The target is a DUF3717 domain-containing protein from Pseudomonadota.

Target sequence: MRVFNIAEIEFAINYWRTRIVPDDGALMCAPALSLLQLYGHMIFDRIEAVPESELDAEQGVALSVALYQHELPL

Starting antibody Fv, numbered sequentially along each chain: VH: EVQLVESGGGLVQPGGSLRLSCAASGYTFTDADINWVRQAPGKGLEWVGWIKPDNGVTTYAADFKRRFTFSLDTSKSTAYLQMNSLRAEDTAVYYCAKVHFLPVPRPGREPVWGQGTLVTVSS VL: DIQLTQSPSSLSASVGDRVTITCSASQDIIFLLNWYQQKPGKAPKVLIYFTSRLQSGVPSRFSGSGSGTDFTLTISSLQPEDFATYYCQQTVYTPYTFGQGTKVEIK

None of these designs was made or tested; every structure and outcome is computed.

What does L:T94N do, given that light-chain Thr94 hydrogen-bonds to the backbone of the target's Gly25? (H: and L: mark the binder's heavy and light chains; from here on, unprefixed residues are the target's.)

Result: Predicted affinity is lower, and the starting design remains the current lead. L:Asn94 only grazes Ala26 and Leu27, and the binder shifts. Losing the bonds to Gly25 probably loosens its hold on this target loop.

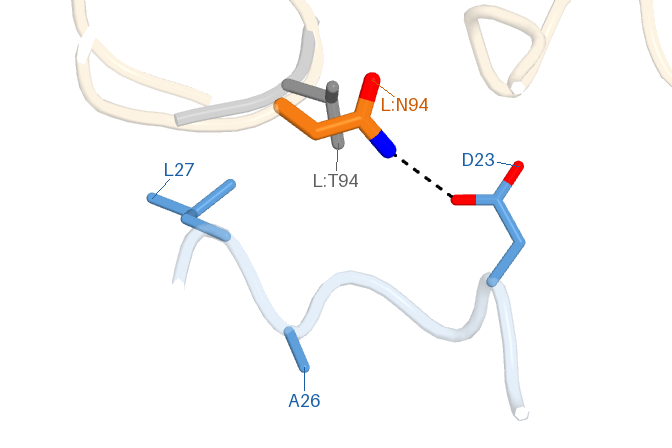
L:T94N near Asp23, Ala26 and Leu27, with the old binder laid onto the new pose, the old side chain gray, the new one orange and target residues blue. Only one of the repeated predictions is pictured each time, with dashes for its possible hydrogen bonds; only those that persist from model to model count as bonds in the text.

How does H:K52N+H:P103A fare, when neither old residue keeps steady contact with the target?

Result: The pair is disfavored by the calculation. H:Asn52 meets Thr18 and H:Ala103 brushes Glu10 and Tyr39, but the pose moves, and CDR-H3 loses packing against Glu10 and Ile43. The proline may help shape that loop, though neither swap is tried alone.

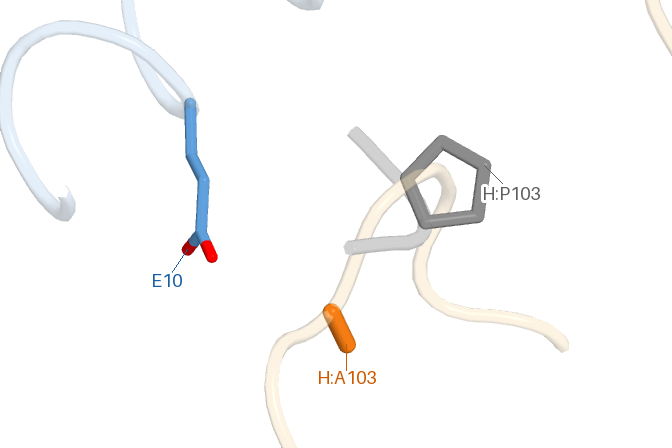
H:P103A near Glu10, with the old binder laid onto the new pose.

What about H:T59M+L:R53F+L:Y93W+L:T94N? H:Thr59 and L:Arg53 have no regular partners, L:Tyr93 rests on Ala26, and L:Thr94 bonds to Gly25.

Result: This is a better predicted binder and becomes the current lead. In a shifted pose, L:Phe53 covers Ile43 and Phe44, L:Trp93 reaches Leu33, and H:Asp33 forms a salt bridge with Arg17. L:Asn94 skims Asp24 through Leu27, while H:Met59 stays free. An aromatic ring plausibly suits the hydrophobic Ile43 and Phe44 better than arginine does, but the credit belongs to the set.

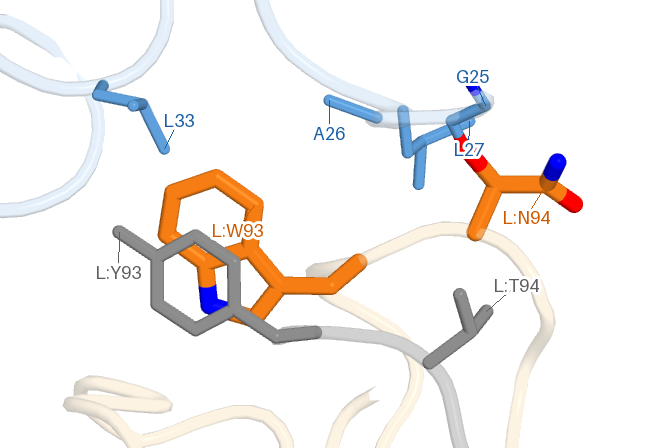
L:Y93W+L:T94N with Gly25, Ala26, Leu27 and Leu33.

H:Ile34 is off the interface, and L:Phe53 lies against Ile43 and Phe44. What follows from H:I34M+L:F53R?

Result: The design is predicted to bind far worse. L:Arg53 hardly reaches Ile43 and leaves Phe44. Losing the ring is the likely cost, although H:Met34 could also disturb the antibody internally.

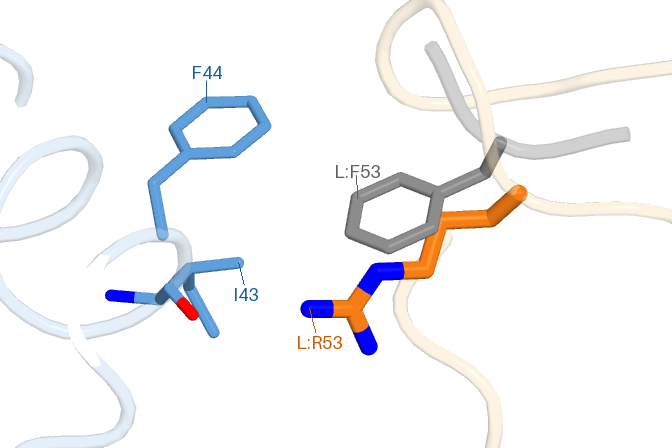
L:F53R beside Ile43 and Phe44.

What does the added hydroxyl of H:F101Y do, where the phenylalanine touches Ile13, Asn14 and Arg17?

Result: It gives a poorer predicted binder. H:Tyr101 keeps those partners, adds Met28 and hydrogen-bonds to Asn14, while L:Phe50 comes off Ile43. The contacts do not readily explain the decline.

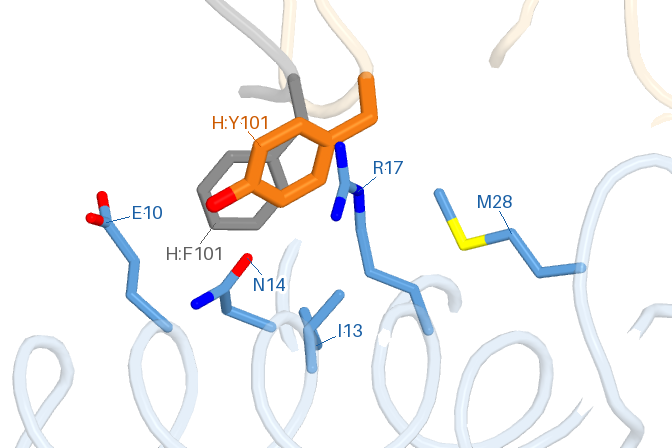
H:F101Y among Glu10, Ile13, Asn14, Arg17 and Met28.

H:Lys52 touches Thr18 close to the positive Arg17, and L:Ile30 leans on Leu36 and Gln37. Where does H:K52N+L:I30T take us?

Result: Predicted affinity is higher, and both swaps are kept. H:Asn52 lightly contacts Asn14, Arg17 and Thr18. L:Thr30 keeps the isoleucine's partners and adds Leu33, while L:Asp28 gains a hydrogen bond to Gln37. Relief of charge repulsion may contribute: the lysine was not crowding Arg17 when H:K52N was first tried.

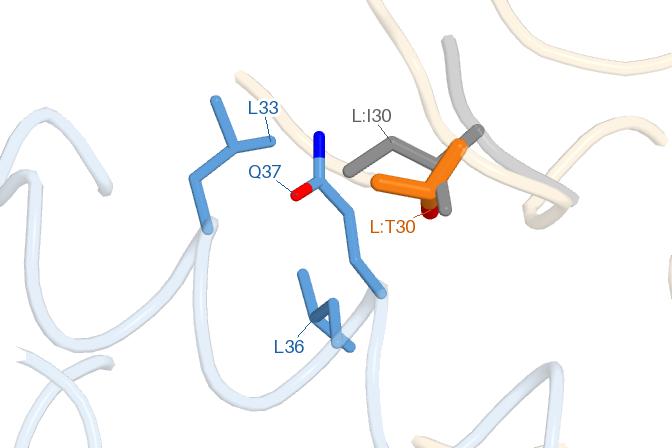
L:I30T with Leu33, Leu36 and Gln37.

What happens with H:V57N+L:T30Q+L:L32M+L:F53W? H:Val57 touches Thr18, L:Thr30 spans Leu33, Leu36 and Gln37, L:Leu32 meets Leu36, and L:Phe53 covers Ile43 and Phe44.

Result: The calculation strongly disfavors it. H:Asn57 lets go of Thr18, L:Gln30 loses Leu33, L:Met32 moves to Tyr39, and L:Trp53 merely grazes Phe44. L:Phe50 also leaves Tyr39 and Gly40, suggesting that the longer side chains fit this helix poorly.

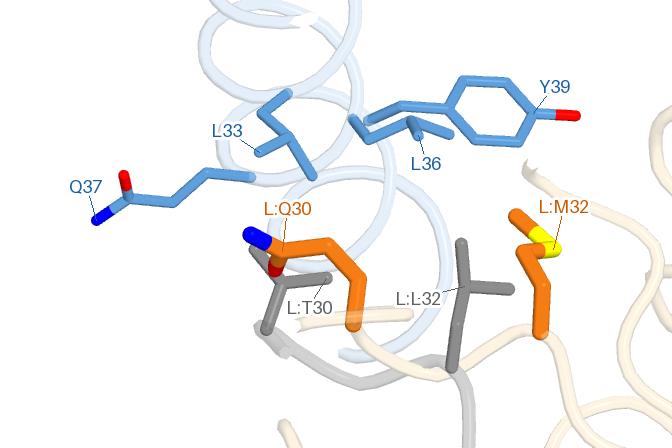
L:T30Q+L:L32M with Leu33, Leu36, Gln37 and Tyr39.

H:Val104 sits against Tyr39 and Ile43. Does the extra carbon of H:V104I matter?

Result: Predicted affinity is about the same, so valine stays. The isoleucine holds Ile43 but not Tyr39, and its bulk seems to add nothing.

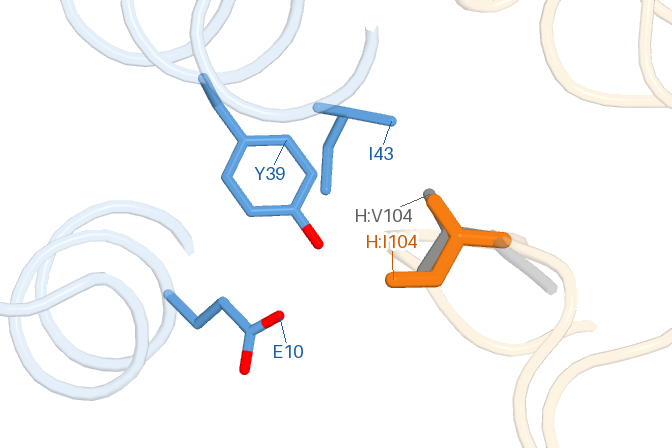
H:V104I near Glu10, Tyr39 and Ile43.

What should we expect from H:P111Q, at a CDR-H3 proline with no lasting target contact?

Result: The swap is favored by the calculation and joins the current lead. H:Gln111 has no steady partner either, but the pose shifts. H:Asn55 bonds to Thr18, H:Ala62 meets Asp24, and H:Phe101 trades Ile13 and Asn14 for Met28. The effect looks indirect, perhaps through a freer loop backbone.

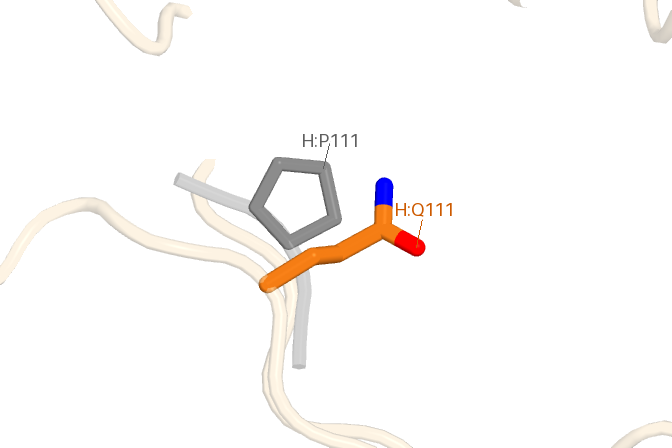
H:P111Q, with the old binder laid onto the new pose and no target residue near enough to draw.

How does H:D54S+H:R106Q+L:T91V+L:P95S compare? H:Asp54 is unengaged, H:Arg106 forms a salt bridge with Glu10, L:Thr91 brushes Met28, and L:Pro95 brushes Asp24.

Result: Predicted affinity is much lower. None of the new residues holds the target, and L:Val92 loses its backbone hydrogen bond to Met28. Removing a positive partner for Glu10 is one plausible cause.

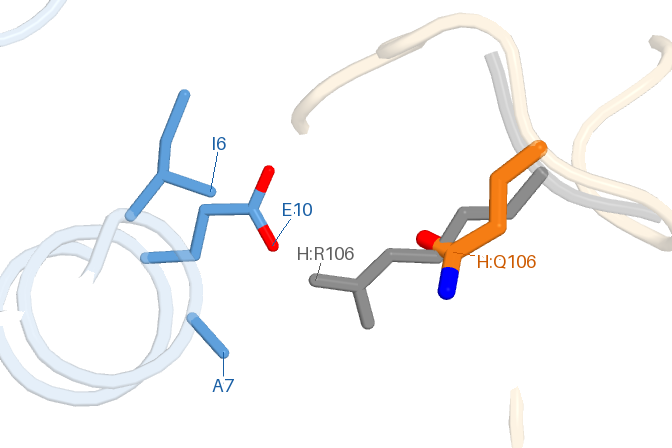
H:R106Q near Ile6, Ala7 and Glu10.

L:Val92 touches Leu27 and bonds to the Met28 backbone, while L:Trp93 lies on Ala26 and Leu27. What comes of L:V92L+L:W93F?

Result: The design is predicted to bind about equally well, and the current lead stands. L:Leu92 keeps the backbone bond and adds packing on Met28, whereas L:Phe93 gives up Ala26 and L:Asn94 loses its bond to Asp23. Gains and losses may cancel.

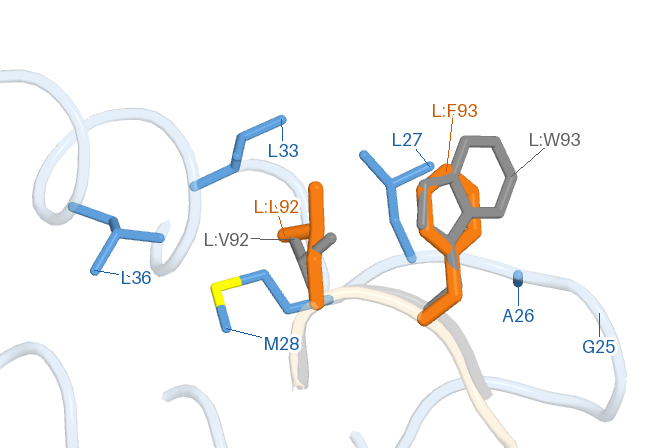
L:V92L+L:W93F with Gly25 through Met28, Leu33 and Leu36.

What if L:F53R+L:N94T restores the starting residues? L:Phe53 covers Ile43 and Phe44, and L:Asn94 now hydrogen-bonds to the backbone of Pro22, Asp23, Gly25 and Ala26.

Result: This is a much poorer predicted binder. L:Thr94 keeps only the backbone-to-backbone bonds with Gly25 and Ala26. L:Arg53 still reaches Ile43 and Phe44, but puts a charge on a hydrophobic patch. Either swap may be responsible; set beside the first round, asparagine's value seems to depend on the pose.

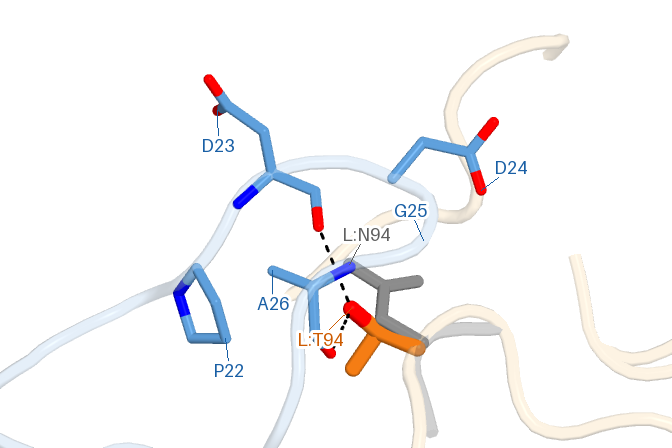
L:N94T along Pro22 through Ala26.

H:Phe101 contacts Arg17 and Met28, H:Arg109 pairs with Glu10, L:Leu32 meets Leu36, and L:Phe50 skims Tyr39, Ile43 and Phe44. What does H:F101L+H:R109Y+L:L32S+L:F50K do?

Result: It is predicted to bind far worse, with no reliable pose from which to read contacts. Giving up hydrophobic surface and a salt bridge together is probably too much.

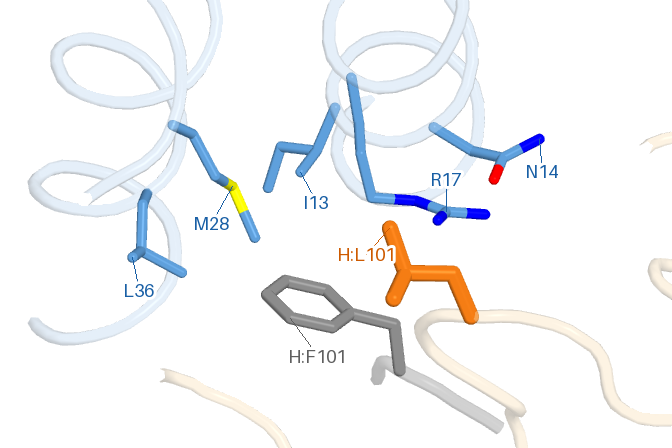
H:F101L with Ile13, Asn14, Arg17, Met28 and Leu36.

How about H:F101M+L:F31L+L:F50V+L:W93F? H:Phe101 and L:Phe50 sit as just described, L:Phe31 covers Leu36, Gly40 and Phe44, and L:Trp93 rests on Ala26 and Leu27.

Result: Predicted affinity falls steeply, and the binder cannot be placed with confidence. Every replacement is hydrophobic, which suggests that size and shape matter too.

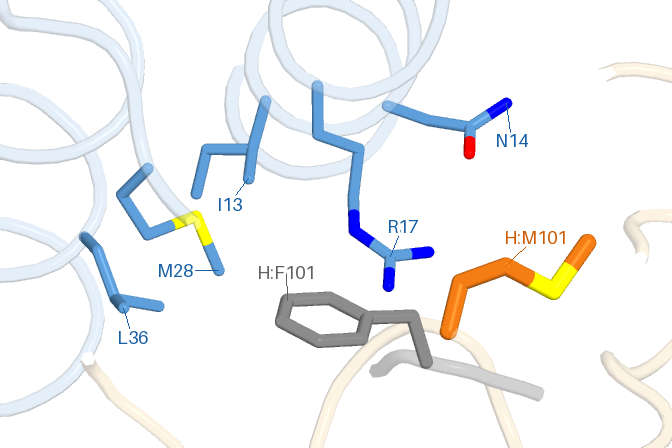
H:F101M with Ile13, Asn14, Arg17, Met28 and Leu36.

What is the effect of H:F101V+H:R109D+L:F31L+L:F53V? The old heavy-chain residues engage Arg17, Met28 and Glu10, and the light-chain rings cover Leu36, Gly40, Ile43 and Phe44.

Result: The set is heavily disfavored by the calculation, and no trustworthy pose emerges. Smaller side chains could leave gaps, and H:Asp109 would be expected to repel Glu10.

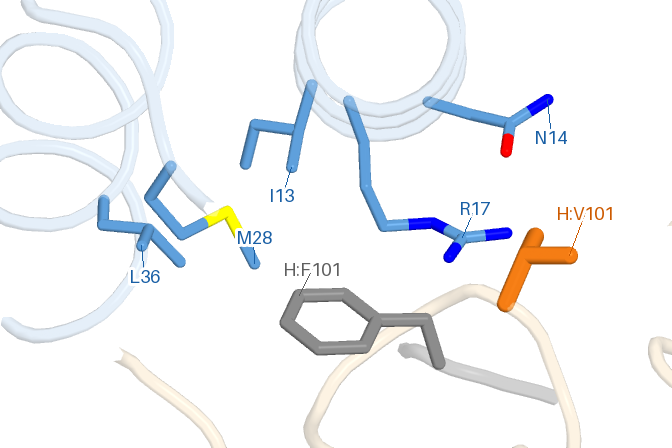
H:F101V with Ile13, Asn14, Arg17, Met28 and Leu36.

H:Val57 rests on Thr18. What changes with H:V57I?

Result: Predicted binding is essentially unchanged, and valine is retained. Isoleucine makes the same contact, so there appears to be room for either.

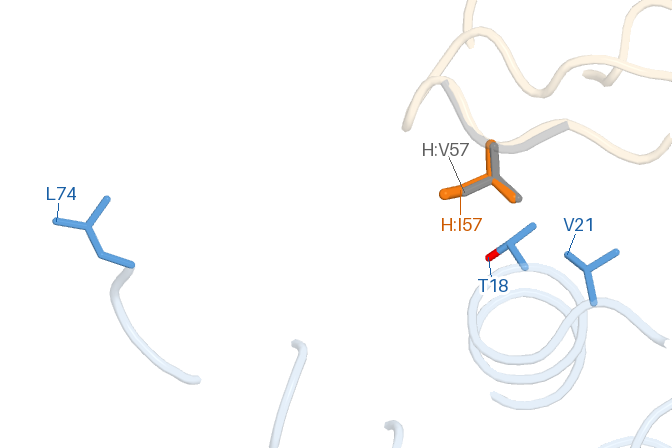
H:V57I near Thr18, Val21 and Leu74.

Where does H:R109K+L:F53I+L:W93F+L:N94H land? H:Arg109 pairs with Glu10, L:Phe53 covers Ile43 and Phe44, and L:Trp93 and L:Asn94 hold the target loop between Pro22 and Leu27.

Result: It is a far poorer predicted binder. H:Lys109 loses the salt bridge despite its charge, L:Ile53 just reaches Ile43, L:Phe93 keeps only Leu27, and L:His94 skims the loop without hydrogen bonds. Losses at separate sites probably add up.

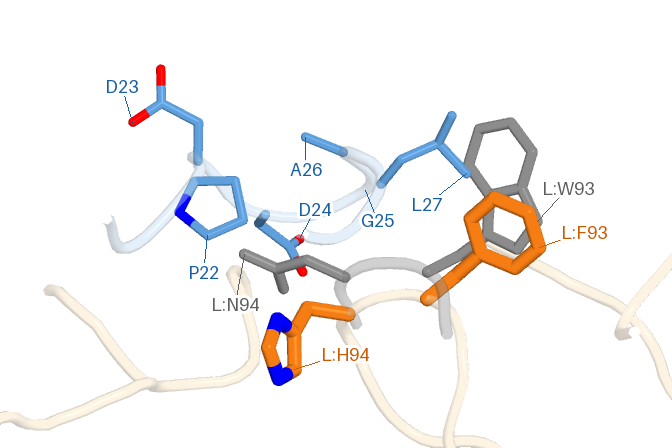
L:W93F+L:N94H along Pro22 through Leu27.

What of H:D33S+H:D54S+H:R109K+L:L32F? H:Asp33 pairs with Arg17 and H:Arg109 with Glu10, H:Asp54 is free, and L:Leu32 touches Leu36.

Result: Predicted affinity is far lower, and the pose is too uncertain to interpret. Disrupted salt bridges or crowding at Leu36 could each contribute.

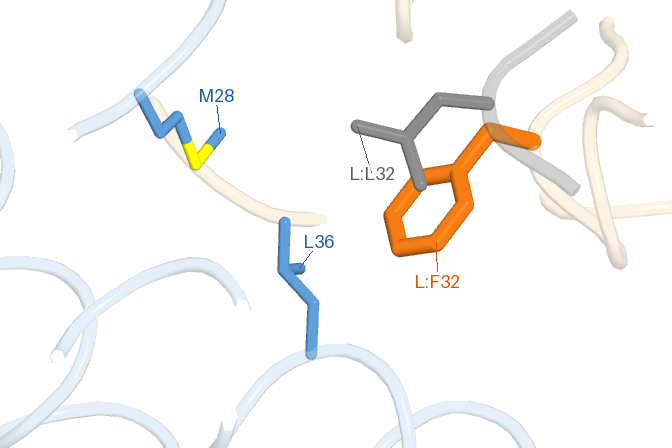
L:L32F beside Met28 and Leu36.

The best design overall carries H:K52N+H:T59M+H:P111Q+L:I30T+L:R53F+L:Y93W+L:T94N. It is predicted to bind far better than the start, through a confidently modelled interface.

Final sequence: VH: EVQLVESGGGLVQPGGSLRLSCAASGYTFTDADINWVRQAPGKGLEWVGWINPDNGVTMYAADFKRRFTFSLDTSKSTAYLQMNSLRAEDTAVYYCAKVHFLPVPRPGREQVWGQGTLVTVSS VL: DIQLTQSPSSLSASVGDRVTITCSASQDITFLLNWYQQKPGKAPKVLIYFTSFLQSGVPSRFSGSGSGTDFTLTISSLQPEDFATYYCQQTVWNPYTFGQGTKVEIK

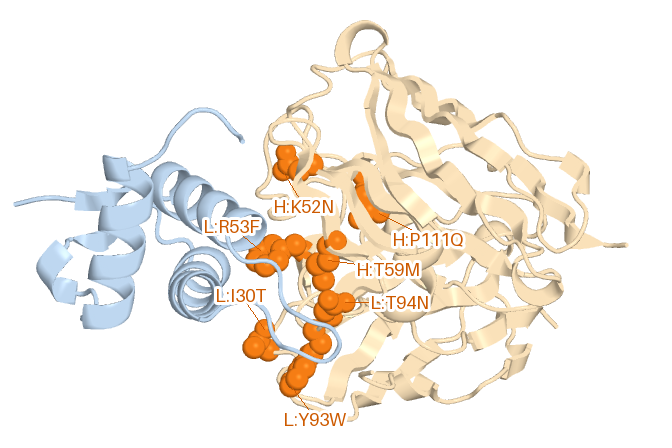
The final complex, with the target pale blue, the binder pale orange and side chains that differ from the start as orange spheres.

So what does this target want? The predictions favor complementary charges on the helix bearing Glu10 and Arg17: H:Arg106 and H:Arg109 for the glutamate, H:Asp33 for the arginine, and a neutral H:Asn52 nearby. They also favor H:Phe101 against Arg17 and Met28, where even tyrosine does worse.

On the hydrophobic face from Leu36 to Phe44, they favor L:Phe31, L:Leu32 and L:Phe53, with valine or isoleucine at H:104. Along the loop from Pro22 to Met28, they favor hydrogen bonds to the target backbone from L:Asn94 and a hydrophobic L:92, with an aromatic L:93 between. Away from the interface, they prefer glutamine to proline at H:111.

They disfavor designs that shrink the interface phenylalanines, return arginine to L:53 or replace the salt-bridging residues, even with lysine for arginine. Most of this evidence comes from combined swaps, so it supports the overall pattern more firmly than any single position.